# Tuning a nanobody against a Pontibacter nucleotidyltransferase

The target is a nucleotidyltransferase from Pontibacter, possibly a single domain of it: MKAIFNDIVIAESERTVKVGGNHYFPSNEVNHQYLEESRTHTTQEGMGEASFYHVKVNGEVKLDAAWTYPNPEKKAEEVRSYIAFTDAVELKD

The starting nanobody, numbered sequentially along its chain: QVQLQESGGGLVQPGGSLRLSCAASGSFKSIHIMGWYRQDPGKGRELVALILSDGRTDYAGSVKGRFTISRDNAKNTVYLEMSSLKPEDTAVYYCNALALTRDGYFGNFWGQGTQVTVSS

Co-folded model of the target and the binder:
């Protein structure tokens, strides 16, 4: 599976995990040069605290276009530190 | 389950203005991101604008200075004020939201779309 933004593949993995309708990429299969830490954090029971990233490619920025659970609760344990994307990022098989 | 309902599309002359609205309803805890995408038939969907719950915004380069996105968090409604419309802005406009569902997951939700036609 590929994650594509502004015509650039920002992540590519054969080991994505689907949780709650979202595809989560292993962190080492995401190109972190295109991710910028956001101040946005959201907490939800069962998943833990989501930390957001902005996605920046070739001068195009999309705010809070990715998230991760660095310290997940039970429902997000299998995707610990994996990265999911909003629909601002295109996913292709 | 989140439902998005768009309104405000239509036919306008070049240089004209339109205001799109999209109301979110259904079962959710909160809506973090609301936004607008547009699509020509047979083409991919283009992000037009998005707005975070704290009011920060992003715009496509092709609409900067002409379009303004805003939201009313109390009504769970997003607006797109479109001005100086060009024939190139002709598309179906879709509302999109990233919502925190009551099951504890983020979900991306889409409206049905509203047609905007700019024609002389």
């Amino acid at each position: 599976m590929k994650a594509i933004f502004n015509d650039i593949v920002i992540a590519e993995s054969e080991r994505t995990v689907k949780v709650g309708g979202n595809h989560y990429f292993p962190s080492n299969e995401v190109n972190h040069q295109y991710l910028e830490e956001s101040r946005t954090h959201t907490t939800q029971e069962g998943m833990g605290e989501a930390s957001f990233y902005h996605v920046k490619v070739n001068g195009e920025v999309k705010l809070d276009a990715a998230w991760t659970y660095p310290n997940p609760e039970k429902k997000a344990e299998e995707v610990r530190s994996y990265i999911a994307f909003t629909d601002a990022v295109e996913l292709k098989d | 389950q989140v439902q998005l309902q768009e309104s405000g599309g239509g036919l306008v002359q070049p240089g004209g203005s339109l205001r799109l609205s999209c109301a979110a309803s259904g079962s959710f805890k909160s809506i973090h991101i609301m936004g607008w995408y547009r699509q020509d038939p047979g083409k991919g969907r283009e992000l037009v604008a998005l707005i975070l719950s704290d009011g920060r915004t992003d715009y496509a380069g092709s609409v900067k200075g002409r379009f303004t996105i805003s939201r009313d968090n109390a009504k769970n409604t997003v607006y797109l004020e479109m001005s100086s419309l060009k024939p190139e802005d002709t598309a179906v406009y879709y509302c999109n939201a990233l919502a925190l569902t009551r099951d504890g997951y983020f979900g991306n939700f889409w409206g049905q779309g509203t047609q905007v036609t700019v024609s002389s």

Every structure and outcome here is a computed prediction, and none has been checked by experiment.

1. The first candidate carries Ile33Pro, in the binder's CDR1, where isoleucine rests against Asp64 in a target loop. Bearing this substitution, the binder is predicted to bind far less strongly than the starting design, which remains the template for further changes. No reliable bound arrangement emerges. Proline shortens the side chain's reach and restricts the backbone, and either effect could unsettle the loop.

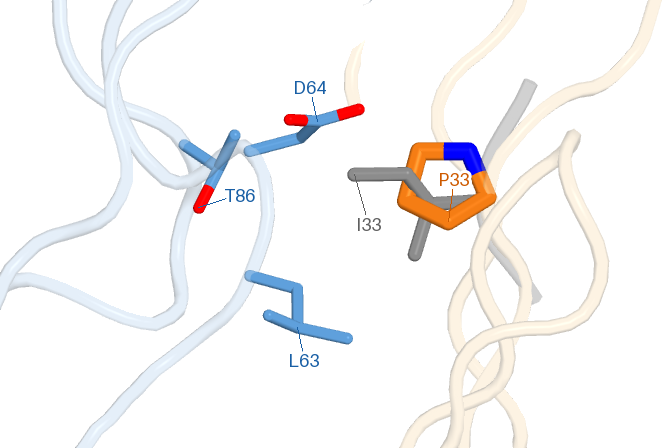
Ile33Pro laid onto the starting pose near target Leu63, Asp64 and Thr86, with the old side chain in gray, the new one in orange and target residues in blue. Each close-up shows one of several predicted models, with close polar atoms joined by dashes; some don't hold up in repeat predictions, and the text doesn't count them.

2. Leu100Tyr replaces a CDR3 leucine that lies against the target's Gln44. The change seems to hurt predicted binding, and the template stays. Tyrosine keeps the Gln44 contact and adds a hydrogen bond to the backbone of target Glu45. However, the binder's Gly104 loses its backbone hydrogen bond to Gln44, and its Phe106 leaves target Ala50. Accommodating the ring may shift CDR3 at a cost the new bond cannot repay.

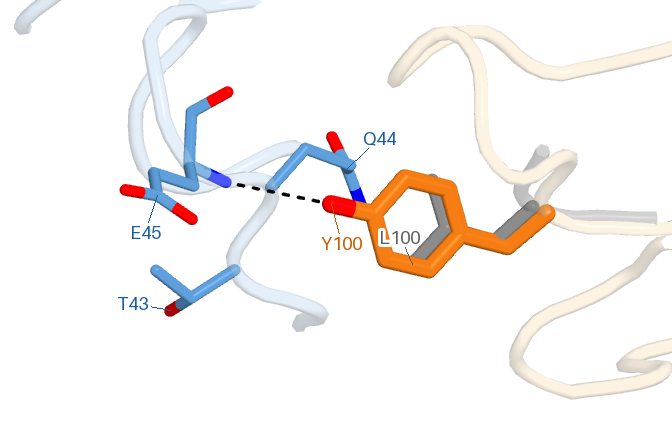
Leu100Tyr beside target Thr43, Gln44 and Glu45.

3. Ile33Val trims one carbon from the CDR1 side chain that meets target Asp64. It is expected to weaken binding greatly, so it is dropped. The modelled complex has no dependable pose. Valine lacks proline's backbone restrictions, so the simplest reading of both results is that this position needs isoleucine's full length.

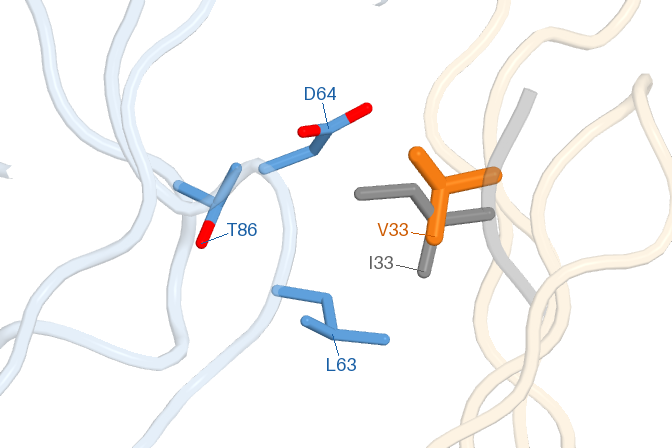
Ile33Val near target Leu63, Asp64 and Thr86.

4. Leu98Tyr alters a CDR3 leucine nestled against the target's Phe52 and Thr86. With this substitution, the binder is predicted to bind much less strongly, and leucine stays. There is no trustworthy arrangement from which to read new contacts. A long, rigid ring with a polar tip may be too much for the space beside Phe52.

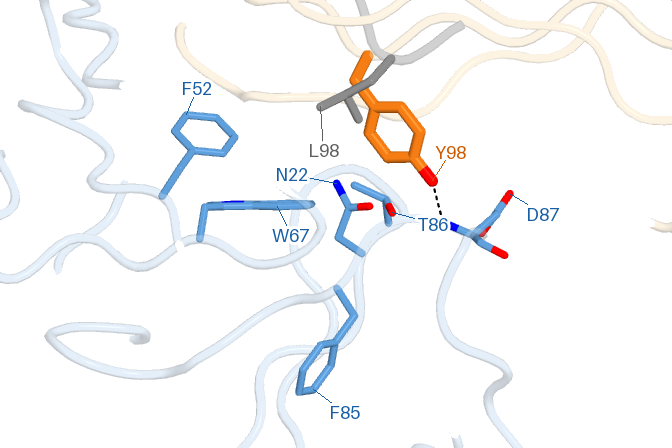
Leu98Tyr among target Asn22, Phe52, Trp67, Phe85, Thr86 and Asp87.

5. Leu98Ile keeps the size of the binder residue facing target Phe52 and Thr86, but moves its branch closer to the backbone. This change seems to hurt predicted binding badly and is set aside. Again the placement of the binder is uncertain. Since both an isomer and a larger ring fare poorly, the site probably selects for leucine's shape as well as its hydrophobicity.

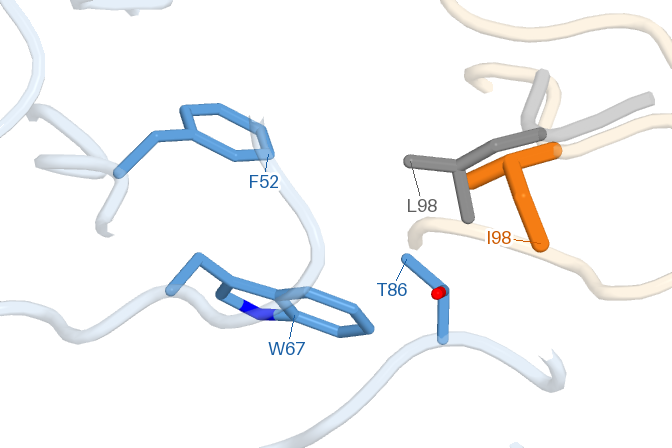
Leu98Ile with target Phe52, Trp67 and Thr86.

6. Asp103Ala removes a charge from CDR3, at a residue whose backbone hydrogen-bonds to the target's Lys75. It is expected to leave binding about as it is, and the template is unchanged. Alanine makes the same backbone bond, which likely explains why the acidic side chain is dispensable. The binder's His32 loses contact with target Thr40, and its Gly104 no longer bonds to target Gln44, with little apparent cost.

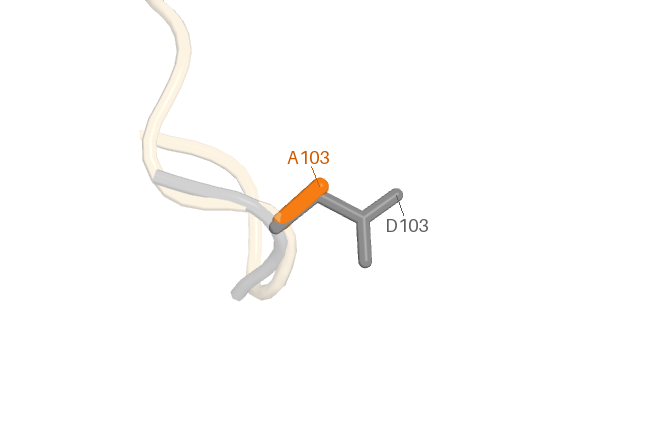
Asp103Ala, with no target residue close enough to be drawn.

7. Tyr105Ala takes away a CDR3 ring that sits against target Val19, Gly20, Met47 and Lys75. Carrying it, the binder is predicted to bind far less strongly, so the template keeps tyrosine. The candidate finds no convincing position on the target. A methyl group cannot cover this largely nonpolar patch, which suggests that the ring serves as an anchor.

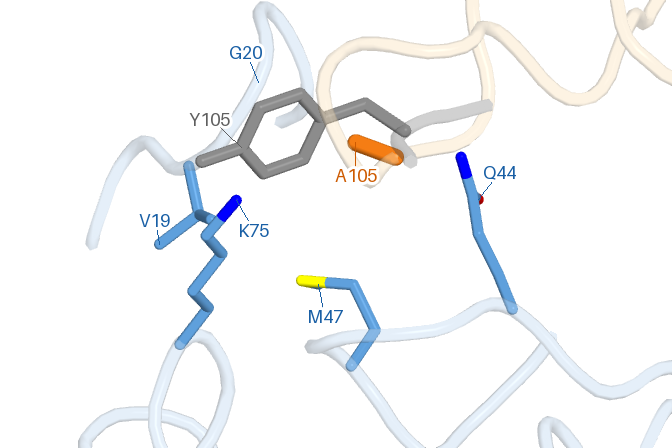
Tyr105Ala with target Val19, Gly20, Gln44, Met47 and Lys75.

8. Asn96Leu puts a nonpolar side chain at the base of CDR3, where asparagine only grazes the target's Asp87. The change seems to hurt severely in the prediction and is not kept. No clear binding pose remains. So faint an original contact does not explain the loss, though an effect on how CDR3 is supported is possible.

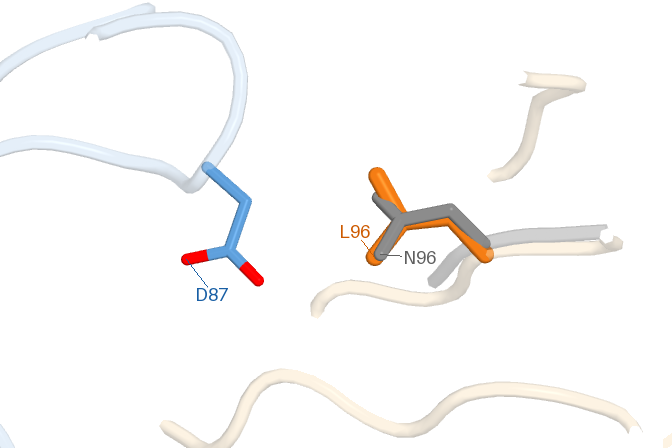
Asn96Leu near target Asp87.

9. Tyr105Trp enlarges the CDR3 ring lying on target Val19, Gly20, Met47 and Lys75. It is expected to improve binding greatly, and this candidate becomes the template. Tryptophan holds on to Val19, Gly20 and Met47, and trades Lys75 for the target's Tyr24, Ala76 and Val79. Nearby, the binder's Asn108 gains a hydrogen bond to target Asn22, while the Gly104 bond to Gln44 and the Phe106 contact with Ala50 disappear. The broader ring probably fills a hydrophobic hollow that tyrosine only partly occupies, which also fits the alanine result.

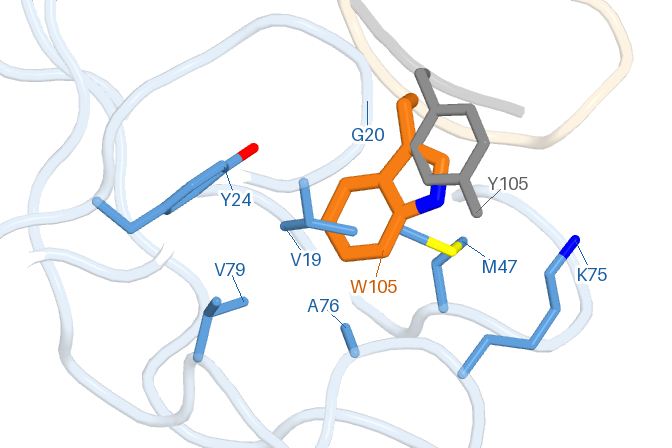
Tyr105Trp among target Val19, Gly20, Tyr24, Met47, Lys75, Ala76 and Val79.

10. This candidate pairs Leu52Phe with Gly104Arg. The binder's Leu52, in CDR2, leans on target Leu63 and Asp64, while Gly104, in CDR3, brushes target Gln44, Met47, Tyr69 and Lys75. Bearing both substitutions, the binder is predicted to bind much less strongly, and neither is adopted. Its pose can no longer be assigned with confidence. Phenylalanine could crowd the target loop, or arginine could bring unwelcome bulk and charge near Lys75, but their effects cannot be separated.

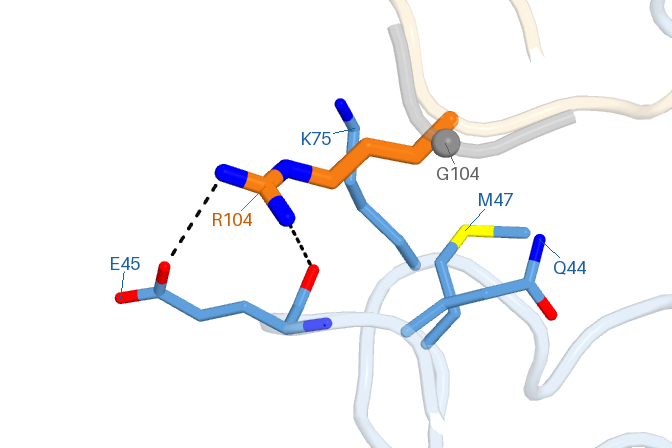
Gly104Arg with target Gln44, Glu45, Met47 and Lys75.

11. Ile33Val now goes into the Trp105 template, again shortening the CDR1 residue that touches target Asp64. The change seems to hurt predicted binding a great deal, and isoleucine is retained. Valine makes no consistent contact with the target, and the binder's Asn108 loses its hydrogen bond to target Asn22. Even with tryptophan in CDR3, the extra reach of isoleucine appears to matter.

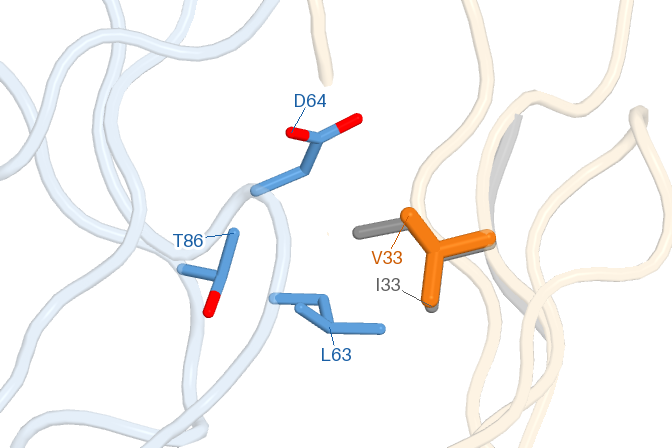
Ile33Val in the Trp105 template, near target Leu63, Asp64 and Thr86.

12. Asn96Tyr and Gly107Asp arrive together in CDR3, where Asn96 skims the target's Asp87 and Gly107 skims its Asn22. The pair is expected to improve binding, and both enter the template. Tyr96 only lightly touches target Thr86 and Asp87, whereas Asp107 hydrogen-bonds to Asn22. The binder's Asn108 gains a hydrogen bond to Asp87, and its framework Tyr37 loses one to the backbone of target Ala88. The added polar contacts may help, but neither substitution can take the credit alone. The contacts also leave open why position 96 accepts tyrosine here after faring so poorly with leucine.

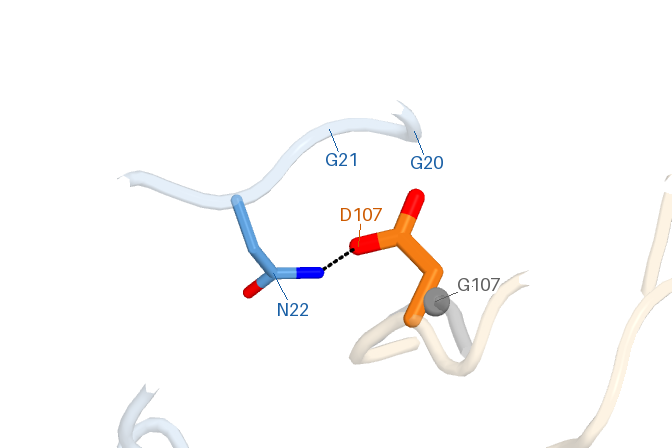
Gly107Asp beside target Gly20, Gly21 and Asn22.

13. Trp105Tyr and Asp107Gly restore the starting residues at these CDR3 positions while leaving Tyr96 in place. In the template, Trp105 covers the target patch from Val19 and Tyr24 across to Val79, and Asp107 bonds to target Asn22. With these substitutions, the binder is predicted to bind less strongly, so the template stands. Tyrosine regains Lys75 but gives up Tyr24, Ala76 and Val79, and glycine has no lasting target contact. The binder's Phe106 recovers target Ala50, but its Leu98 leaves target Trp67 and its Asn108 stops bonding to Asn22. The smaller ring is a plausible cause given candidate 9, although Asp107Gly may contribute.

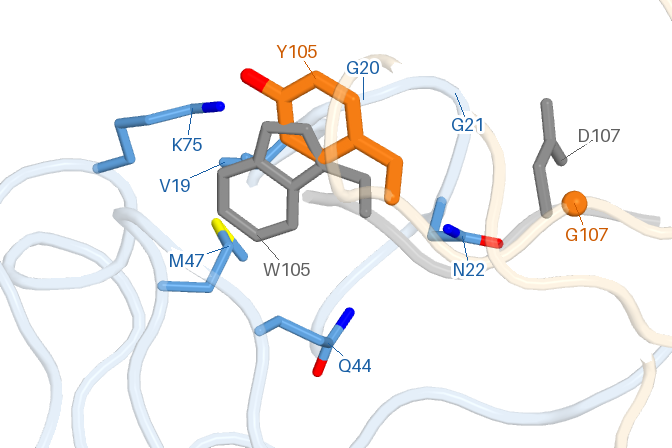
Trp105Tyr and Asp107Gly with target Val19, Gly20, Gly21, Asn22, Gln44, Met47 and Lys75.

14. Leu50Gly removes a CDR2 side chain that has no regular contact with the target. The change seems to help predicted binding and is carried into the template. Glycine itself only just reaches the target's Lys62, but the binder's Asp58 now forms a salt bridge with that lysine. Removing the leucine probably gives the opposite charges room to meet, so a residue can matter through what it allows its neighbors to do.

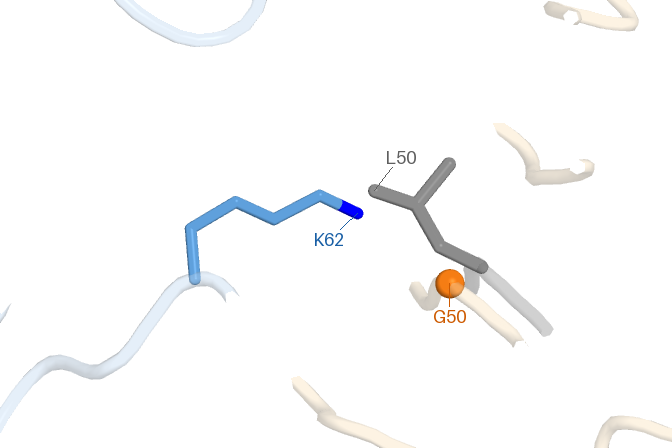
Leu50Gly near target Lys62.

15. Asp107Asn swaps an acid for an amide at the CDR3 position that hydrogen-bonds to the target's Asn22. It is expected to leave binding essentially as is, and aspartate stays. Asparagine makes only glancing contact with target Gly20, Gly21 and Asn22. That suggests neither the negative charge nor this particular hydrogen bond is essential.

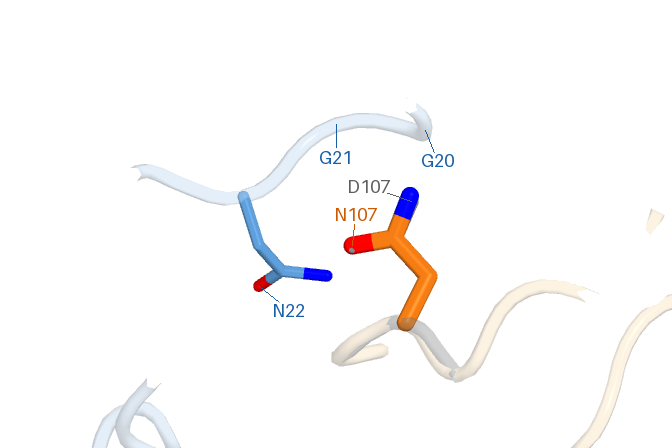
Asp107Asn beside target Gly20, Gly21 and Asn22.

16. Arg56Gly removes a CDR2 arginine that hydrogen-bonds to target Thr40 and lies against target Arg39, close to a like charge. Bearing this substitution, the binder is predicted to bind with roughly unchanged strength, so the template keeps arginine. Glycine merely brushes target Leu63, and the binder's Asp54 loses its salt bridge with Arg39. Relief from charge repulsion may be offset by the loss of favorable contacts.

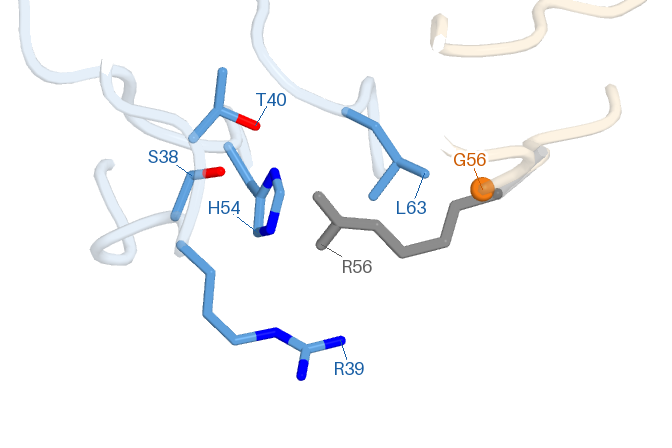
Arg56Gly with target Ser38, Arg39, Thr40, His54 and Leu63.

The best design overall is candidate 14, which carries Leu50Gly, Asn96Tyr, Tyr105Trp and Gly107Asp. It is predicted to bind far better than the starting nanobody, with a confidently modelled interface.

Its sequence is: QVQLQESGGGLVQPGGSLRLSCAASGSFKSIHIMGWYRQDPGKGRELVAGILSDGRTDYAGSVKGRFTISRDNAKNTVYLEMSSLKPEDTAVYYCYALALTRDGWFDNFWGQGTQVTVSS

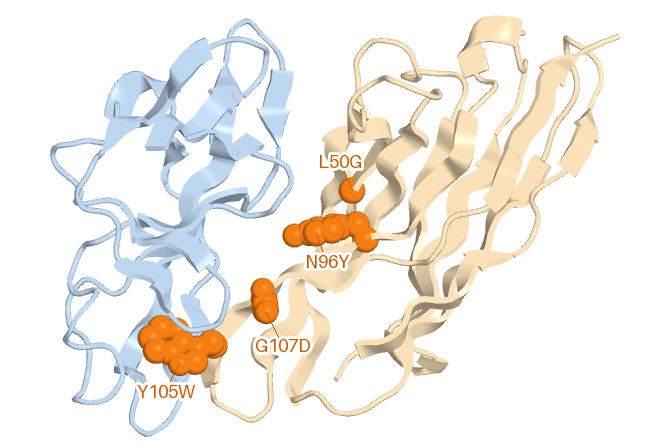
The final complex, with the target in pale blue, the binder in pale orange and the side chains that differ from the start as orange spheres.

The predictions favor a large aromatic residue at binder position 105, with tryptophan the best of those tried. In the final design it covers target Val19, Gly20, Tyr24, Met47, Tyr69, Lys75, Ala76 and Val79. They also favor leucine at 98, against target Phe52, Trp67 and Thr86, and isoleucine at 33, against target Asp64. The binder's Phe106 and His32 also pack on Phe52, though neither is varied here.

Around this core, the modelled interface relies on polar partners. The binder's Asp58 pairs with target Lys62, apparently helped by glycine at 50, while its Asn108 bonds to target Asn22 and Asp87 and its Trp110 to Asp87. Tyr96 and Asp107 are favored as a pair, though asparagine serves about equally well at 107. The side chains at binder positions 56 and 103 look dispensable.

The predictions argue against valine or proline at 33, tyrosine or isoleucine at 98, alanine at 105, leucine at 96, tyrosine at 100, and phenylalanine at 52 combined with arginine at 104. Above all, they favor filling the target's hydrophobic patch around Val19 while preserving the exact side-chain shapes of the binder's Ile33 and Leu98.